# Reshaping a nanobody's loops against a Myxococcales monooxygenase

The target was an antibiotic biosynthesis monooxygenase from a Myxococcales bacterium, possibly one domain of it: MSTTNHHVQVIARLQVQPDKVEPMLDLMTRLSESSKAAPGNVRFDVLQCDGDPTAFVTHETWANAAAADAHMGSGYVGQALAALGTMLAAEPAIVRYTQIA

The starting binder was a 122-residue nanobody: QVQLQESGGGSVQPGGSLTLSCAASGYTSTIAKMGWFRQAPGKENEGVAAIGGVLGTTTYADSVKGRFTISRDNAKDTVYLRMNSLKPEDTAIYYCASKRLGRSPGEEYDYWGQGTQVTVSS

Folding the sequences together gives this model.
């Protein structure tokens, strides 16, 4: 039986205000917990830039587009986006990718 | 799904002002940005102004900078386009559109309103 890989990769780039780094660490920890428990989540990694503690990236893998869509529309993401609205220094960049290598 | 409803169009003389509204309903928590587009008779659809869904960062077409202001009422999921110093070349059908979070920067807007006519008589 052959299996088609329709995994969706998502990278979010997030930049917080300098005085919001600690709240951001807390927020990202809670978001990661909820996201990893969500149906279809394969990966949810949160990274902080070594040279810039205000810069964060998520690397997410979802089983399919429906799972990624459900995650993005969930209550827990909505709550996270609301909190980020008081913390971000720039609009978030959340983009989907296809893995090629 | 997101539904968009424009209002506030009409006829004005050159130099006049109008404010357009766009009310969003439905699945609005995922809106990455909203924008206004316009299409004049015989012309291509063009972007006029956009506003970011989280911080409200604004961008404008060069042809409207200094004359048009986009703003957002987060509590009502409503976006406004205040148009001042209107010119005959601003005559067009104006469309509200929204783009969902998780889309690529180059992808089209996902949801569109039905449009509202703005006419600036010469």
């Amino acid at each position: 039986m052959s299996t088609t890989n329709h995994h969706v990769q998502v990278i979010a780039r997030l930049q917080v205000q300098p005085d919001k780094v600690e709240p951001m660490l807390d927020l990202m920890t809670r978001l990661s917990e909820s996201s990893k428990a969500a149906p279809g989540n394969v990966r949810f990694d949160v990274l902080q830039c070594d040279g810039d503690p205000t810069a964060f990236v998520t690397h997410e893998t979802w089983a399919n587009a429906a799972a990624a869509d459900a995650h993005m529309g969930s209550g827990y993401v909505g709550q996270a986006l609301a909190a980020l609205g008081t913390m971000l220094a720039a609009e978030p960049a959340i983009v989907r990718y296809t893995q090629i290598a | 799904q997101v539904q968009l409803q424009e209002s506030g169009g009409g006829s004005v003389q050159p130099g006049g002002s109008l404010t357009l509204s766009c009310a969003a309903s439905g699945y609005t928590s995922t809106i990455a940005k909203m924008g206004w587009f316009r299409q004049a008779p015989g012309k291509e659809n063009e972007g006029v102004a956009a506003i970011g869904g989280v911080l409200g960062t604004t961008t404008y077409a060069d042809s409207v900078k200094g004359r048009f202001t986009i703003s957002r009422d987060n509590a009502k999921d409503t976006v406004y386009l205040r148009m001042n110093s209107l010119k005959p070349e601003d005559t067009a059908i104006y469309y509200c559109a929204s783009k969902r979070l998780g889309r690529s920067p180059g992808e089209e807007y996902d949801y569109w309103g039905q449009g509202t006519q703005v006419t600036v008589s010469s």

The site spanned a helical face of the target (D69, M72, L81, G85), a loop (L88 to P92) and the following strand (I94 to R96). The binder's CDR2 lay against the loop, CDR3 reached the strand and helices, and CDR1 touched M72. Numbering runs sequentially along each chain rather than by an antibody scheme.

All structures and changes in binding here were computed, not measured. Each variant was built on and compared with the baseline, the best design up to that point.

## CDR2 and CDR3 along the loop and strand

The first variant combined L55P, R100G and L101V. The binder's L55 had packed against target G85, L88, A90 and E91, R100 had formed a salt bridge with D69, and L101 had touched M72, L81 and I94. Together, the substitutions appeared to impair predicted binding. No reliable pose emerged, though trimming two hydrophobic contact residues at once may have been costly.

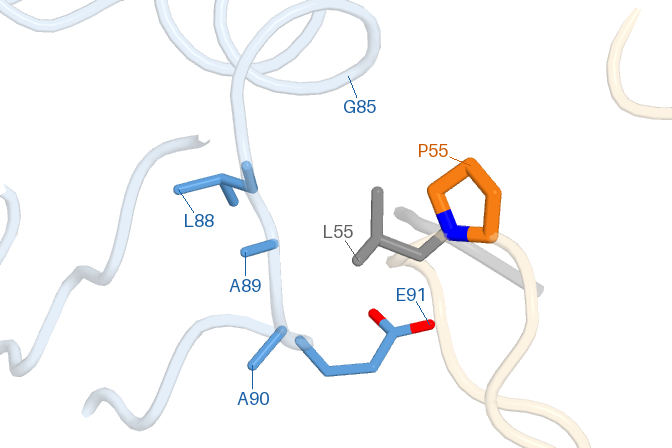
L55P near target G85 and L88 to E91, with the variant laid onto the earlier pose; old side chains are gray, new ones orange and target residues blue. Each close-up shows one of several predicted models, with close polar atoms joined by dashes; the text follows the consensus of the predictions, so the two can differ.

G102M added a side chain to a CDR3 glycine whose backbone had hydrogen-bonded to target I94 and R96. This variant's predicted binding was on par with the baseline's, which stayed in place. Methionine nestled against target V10, A68, M72 and I94, and the binder's R103 gained a backbone bond to R96. However, position 102 lost its hydrogen bonds and T57 let go of target E91, so gains and losses may have cancelled.

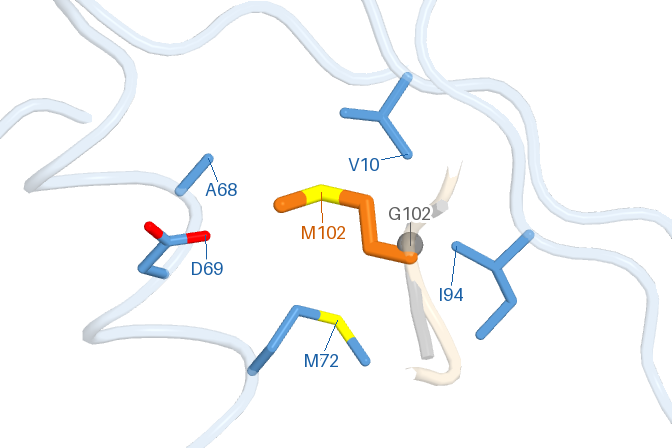
G102M among target V10, A68, D69, M72 and I94.

Next came Y27V, L55Y and G56R. The binder's Y27 had made no lasting contact, while L55 and G56 had both bonded to target E91 through the backbone. With all three installed, predicted affinity fell. The complex could not be modelled with confidence, leaving crowding at the target loop as only a guess.

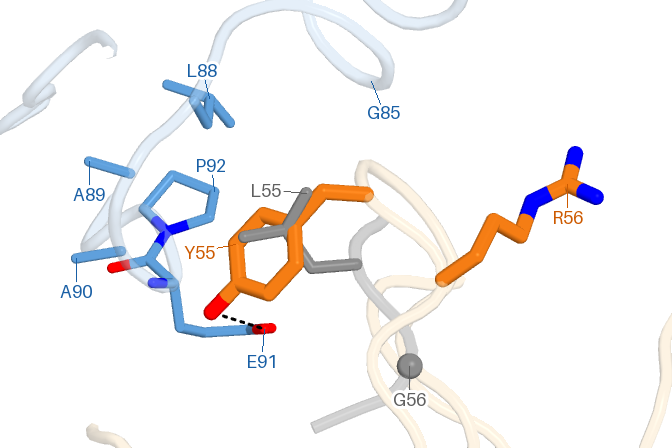
L55Y and G56R beside target G85 and L88 to P92.

Y27R, G53I and R103K changed more peripheral binder residues: Y27 was unengaged, G53 grazed target E91, and R103 brushed I94 and V95. The predicted verdict was no gain, no loss, and the baseline stood. Without a dependable pose, this was thin evidence that these positions were tolerant.

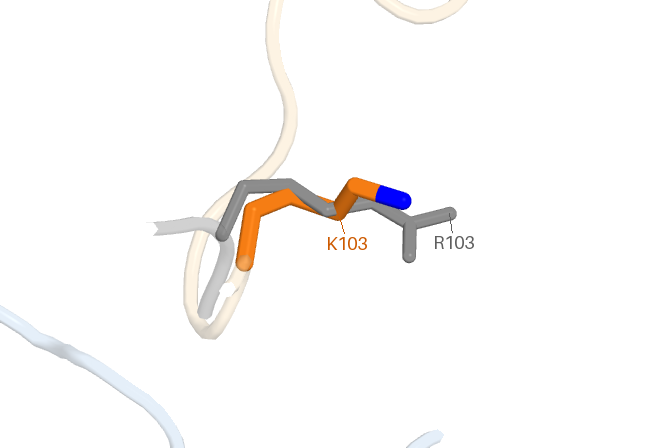
R103K, with no target residue close enough to be drawn.

## CDR2 around target E91

G56A added a methyl group to a binder residue whose backbone bonded to target E91. It appeared to have no effect on predicted binding and was not kept. Alanine preserved the bond, as might be expected of a contact that needed no side chain.

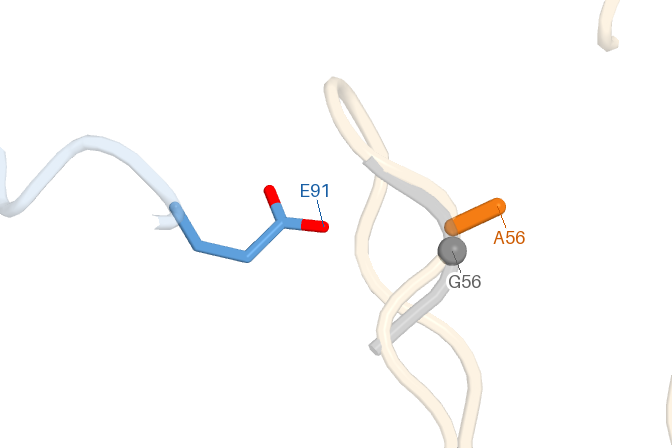
G56A next to target E91.

G52D replaced a binder glycine that had only skimmed target E91. Here the predicted binding was weaker than the baseline's. No trustworthy pose was found, but the position may have lacked room for a side chain, and a carboxylate near E91 could have added repulsion.

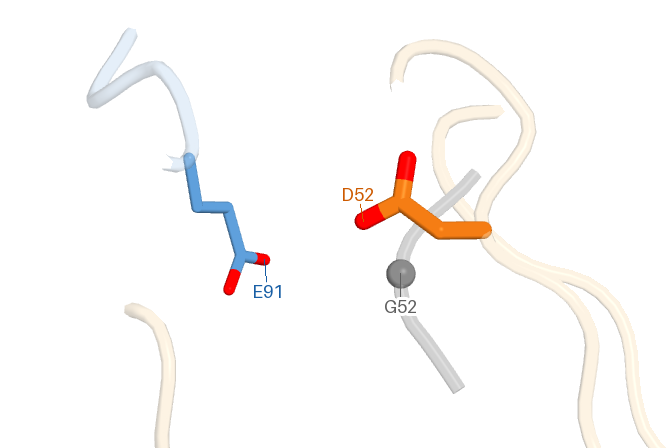
G52D next to target E91.

## CDR3 between the helices and the strand

R100P removed a binder arginine that had paired with target D69 while also lying near the positively charged R96. With proline there, predicted affinity rose, and this variant became the baseline.

P100 made no persistent contact. The binder's I31 picked up target L81, while T30 and L101 slipped off M72. Relief from repulsion by R96, or a stiffer CDR3, may have outweighed the lost salt bridge.

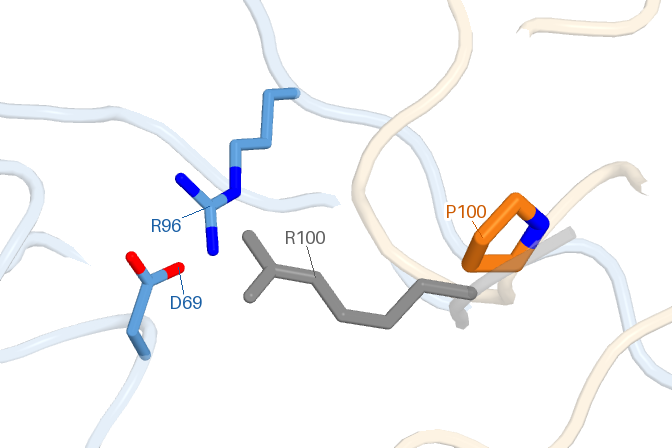
R100P near target D69 and R96.

L101Y enlarged a binder leucine that now packed only against target I94. The variant was a keeper, predicted to bind better, and became the baseline.

Tyrosine spanned target M72, L81, P92 and I94. The binder's T30 returned to M72 and G102 gained a backbone-to-backbone bond with R96, although I31 left L81. The broad ring probably covered this hydrophobic patch more fully than leucine could.

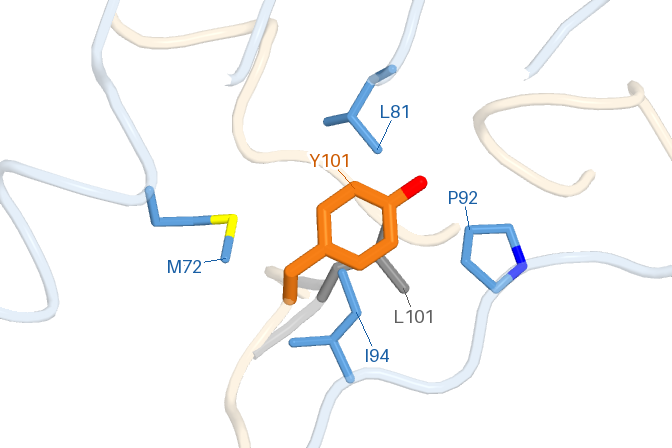
L101Y against target M72, L81, P92 and I94.

## The target loop and its neighbours

G52L put a hydrophobic side chain on the binder glycine at the edge of target E91. It appeared to impair predicted binding severely. Leucine itself hardly met the target, while the binder's T57 lost its hydrogen bonds to E91 and L55 left L88. New contacts elsewhere, including a salt bridge from binder R103 to target D69, evidently did not compensate. With both aspartate and leucine faring poorly, CDR2 probably needed glycine here to hold its shape.

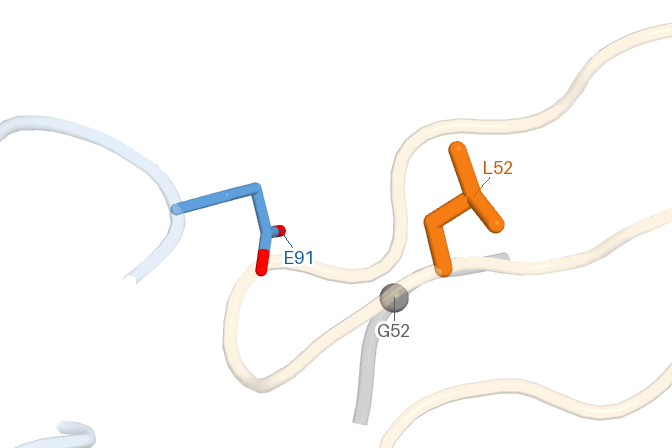
G52L beside target E91.

L55Y, Y101S and S104L came together. The binder's L55 had rested on the target loop, Y101 had covered the hydrophobic patch, and S104 had just reached target V95. This variant's predicted binding was far weaker than the baseline's. It yielded no reliable pose; losing the ring at 101 was a plausible contributor, but was not tested alone.

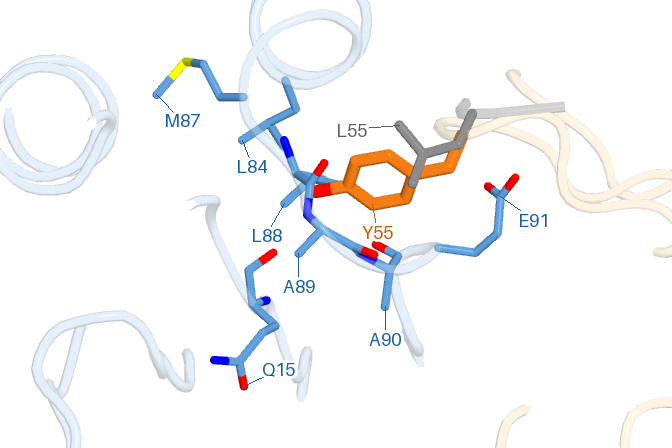
L55Y near target Q15, L84 and M87 to E91, with the variant laid onto the earlier pose.

T30S, G56Y and G102A touched all three CDRs. The binder's T30 had packed on target M72, G56 had bonded to E91, and G102 had paired with the backbone of I94 and R96. When the binder carried this trio, its predicted affinity fell.

All three positions kept their partners, and there was new packing from binder Y27 onto target D69 and G73, and from V54 onto L84. But T57 lost its hold on target E91, perhaps displaced by the neighbouring tyrosine.

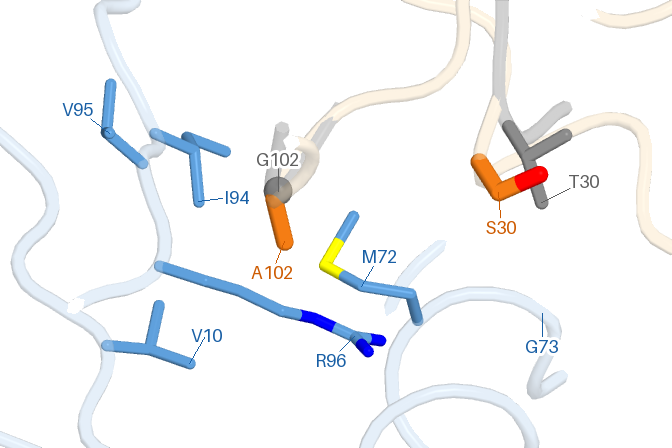
G102A and T30S with target V10, M72, G73 and I94 to R96.

Another variant joined L55Y with R103I and P105W. Unlike the well-packed L55, the binder's R103 had only brushed target I94 and V95, and P105 had no regular partner. This was one to drop, with far worse predicted binding. No convincing pose was available to explain it, although every variant containing L55Y had now lost ground.

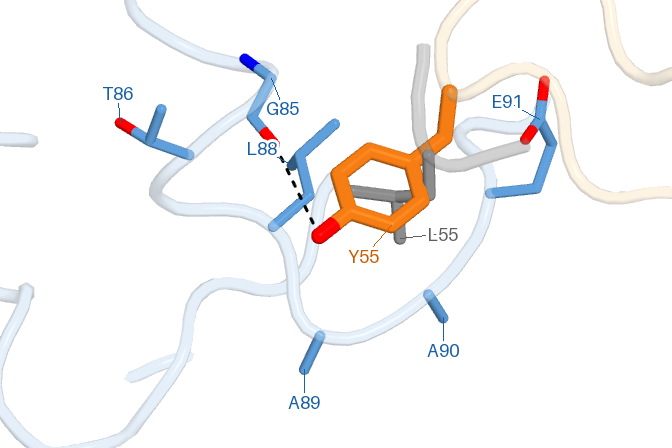
L55Y beside target G85, T86 and L88 to E91.

L55F changed only the binder leucine seated against target G85, L88, A90 and E91. It appeared to weaken predicted binding sharply. Phenylalanine touched A89, A90 and E91 but no longer G85 or L88, and the binder's G56 and T57 lost their backbone bonds to E91. CDR1 shifted toward target G78 and L81, and R103 paired with D69. The ring seemed to fit leucine's niche poorly, which could also explain the tyrosine variants.

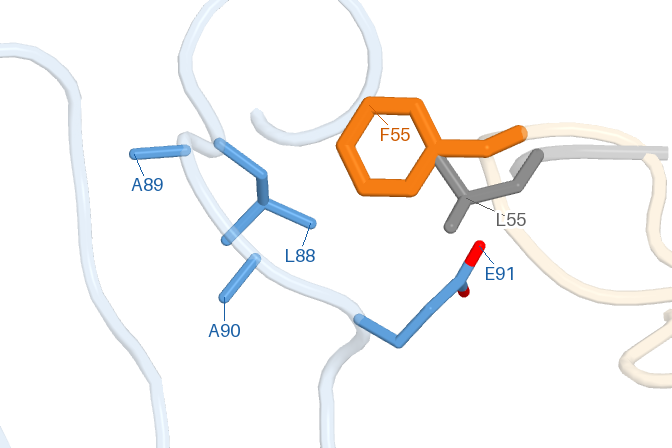
L55F against target L88 to E91, with the old binder laid onto the new pose.

## The strand-side pocket and E91

G102F placed a ring on the binder glycine that paired with target I94 and R96. Predicted binding for this variant was much weaker than the baseline's. Phenylalanine packed against target V10, M72, I94 and R96, but both backbone bonds disappeared, and T57 lost its packing and side-chain bond with E91. Flexible methionine had been tolerated in the starting design, so the rigid ring may have been too bulky for this pocket.

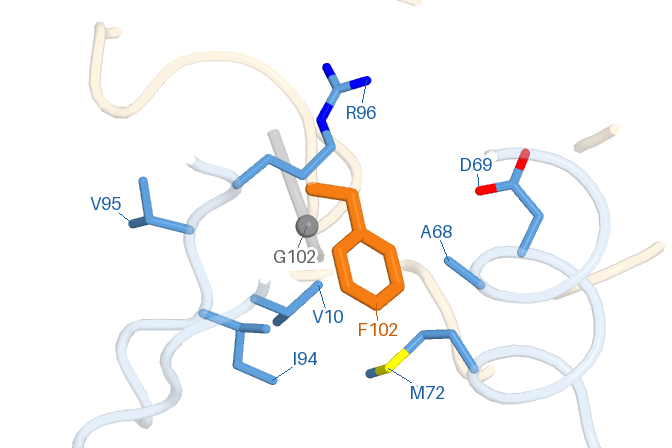
G102F among target V10, A68, D69, M72 and I94 to R96.

T57D replaced a binder threonine that had packed against target E91 and hydrogen-bonded to it through both backbone and side chain. With aspartate there, predicted affinity fell steeply. D57 scarcely reached E91, probably because a hydrogen-bond donor had become a repelling negative charge.

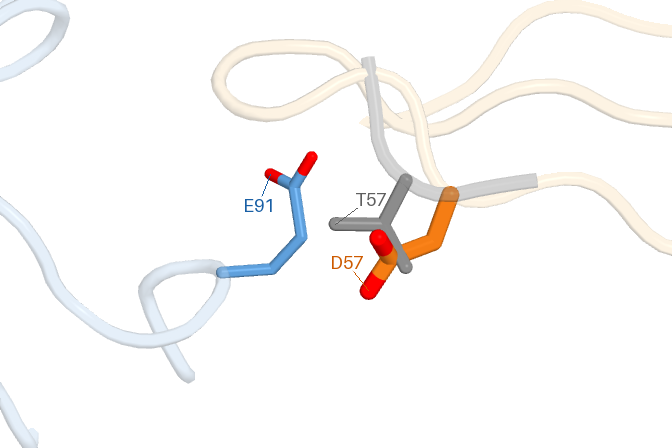
T57D next to target E91.

G53T, L55I and G102L were made together. The binder's G53 had grazed target E91, L55 had filled its niche on the loop, and G102 had paired with the strand. The combination was a keeper, predicted to bind better, and became the baseline.

T53 remained peripheral, I55 retained leucine's contacts, and the binder's V54 gained target L84. L102 packed against target V10, A68, M72 and I94 while keeping the backbone bond to I94, though not to R96. Filling the pocket without leaving the strand, which neither methionine nor phenylalanine managed, may have helped, but no substitution could be credited separately.

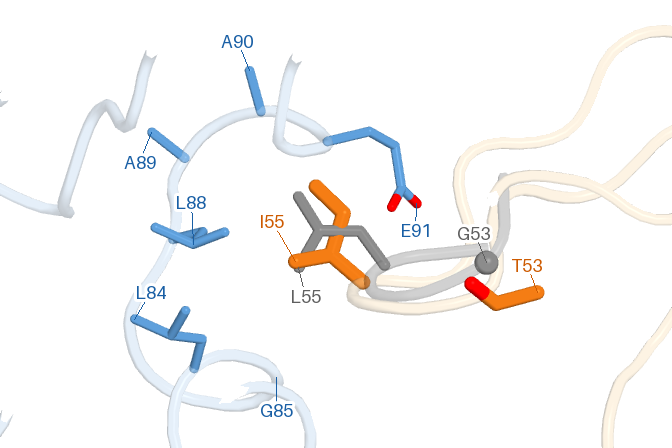
L55I and G53T beside target L84, G85 and L88 to E91.

## CDR1 against the helix

S29A removed a binder hydroxyl that, in this baseline, hydrogen-bonded to the backbone of target M72. It appeared to impair predicted binding and was discarded. Alanine only brushed target M72, G73 and L81, so the missing bond was the likely cause.

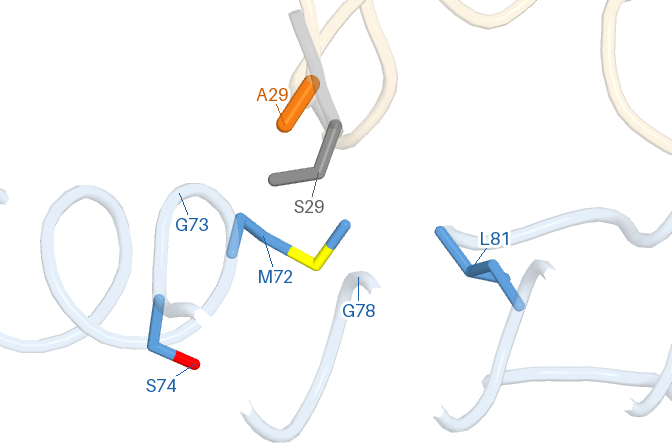
S29A near target M72, G73, S74, G78 and L81.

## What this target wants from a binder

The best design carried G53T, L55I, R100P, L101Y and G102L. It was predicted to bind far better than the start, with a moderately confident modelled interface.

Its sequence was: QVQLQESGGGSVQPGGSLTLSCAASGYTSTIAKMGWFRQAPGKENEGVAAIGTVIGTTTYADSVKGRFTISRDNAKDTVYLRMNSLKPEDTAIYYCASKPYLRSPGEEYDYWGQGTQVTVSS

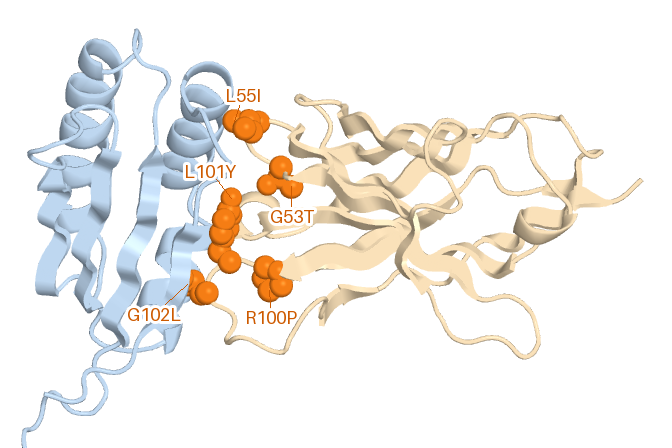
The final complex, with the target pale blue, the binder pale orange and side chains that differ from the start as orange spheres.

In CDR2, the predictions favored binder residues 54 to 57 gripping target E91 through their backbone, with V54 packed against L84 and P92. They favored leucine or isoleucine at 55, glycine at 52, threonine at 57, and glycine or alanine at 56. The things to avoid were a ring at 55, added bulk at 52 and negative charge near E91.

In CDR3, they favored proline over arginine at binder position 100, even at the cost of a salt bridge, and tyrosine at 101 across target M72, P92 and I94. At 102, phenylalanine was disfavored, while leucine, supported only as part of a combination, filled the pocket by target V10 and A68 and kept the backbone bond to I94. In CDR1, they favored keeping the binder's S29 hydroxyl bonded to target M72, with T30 packed alongside.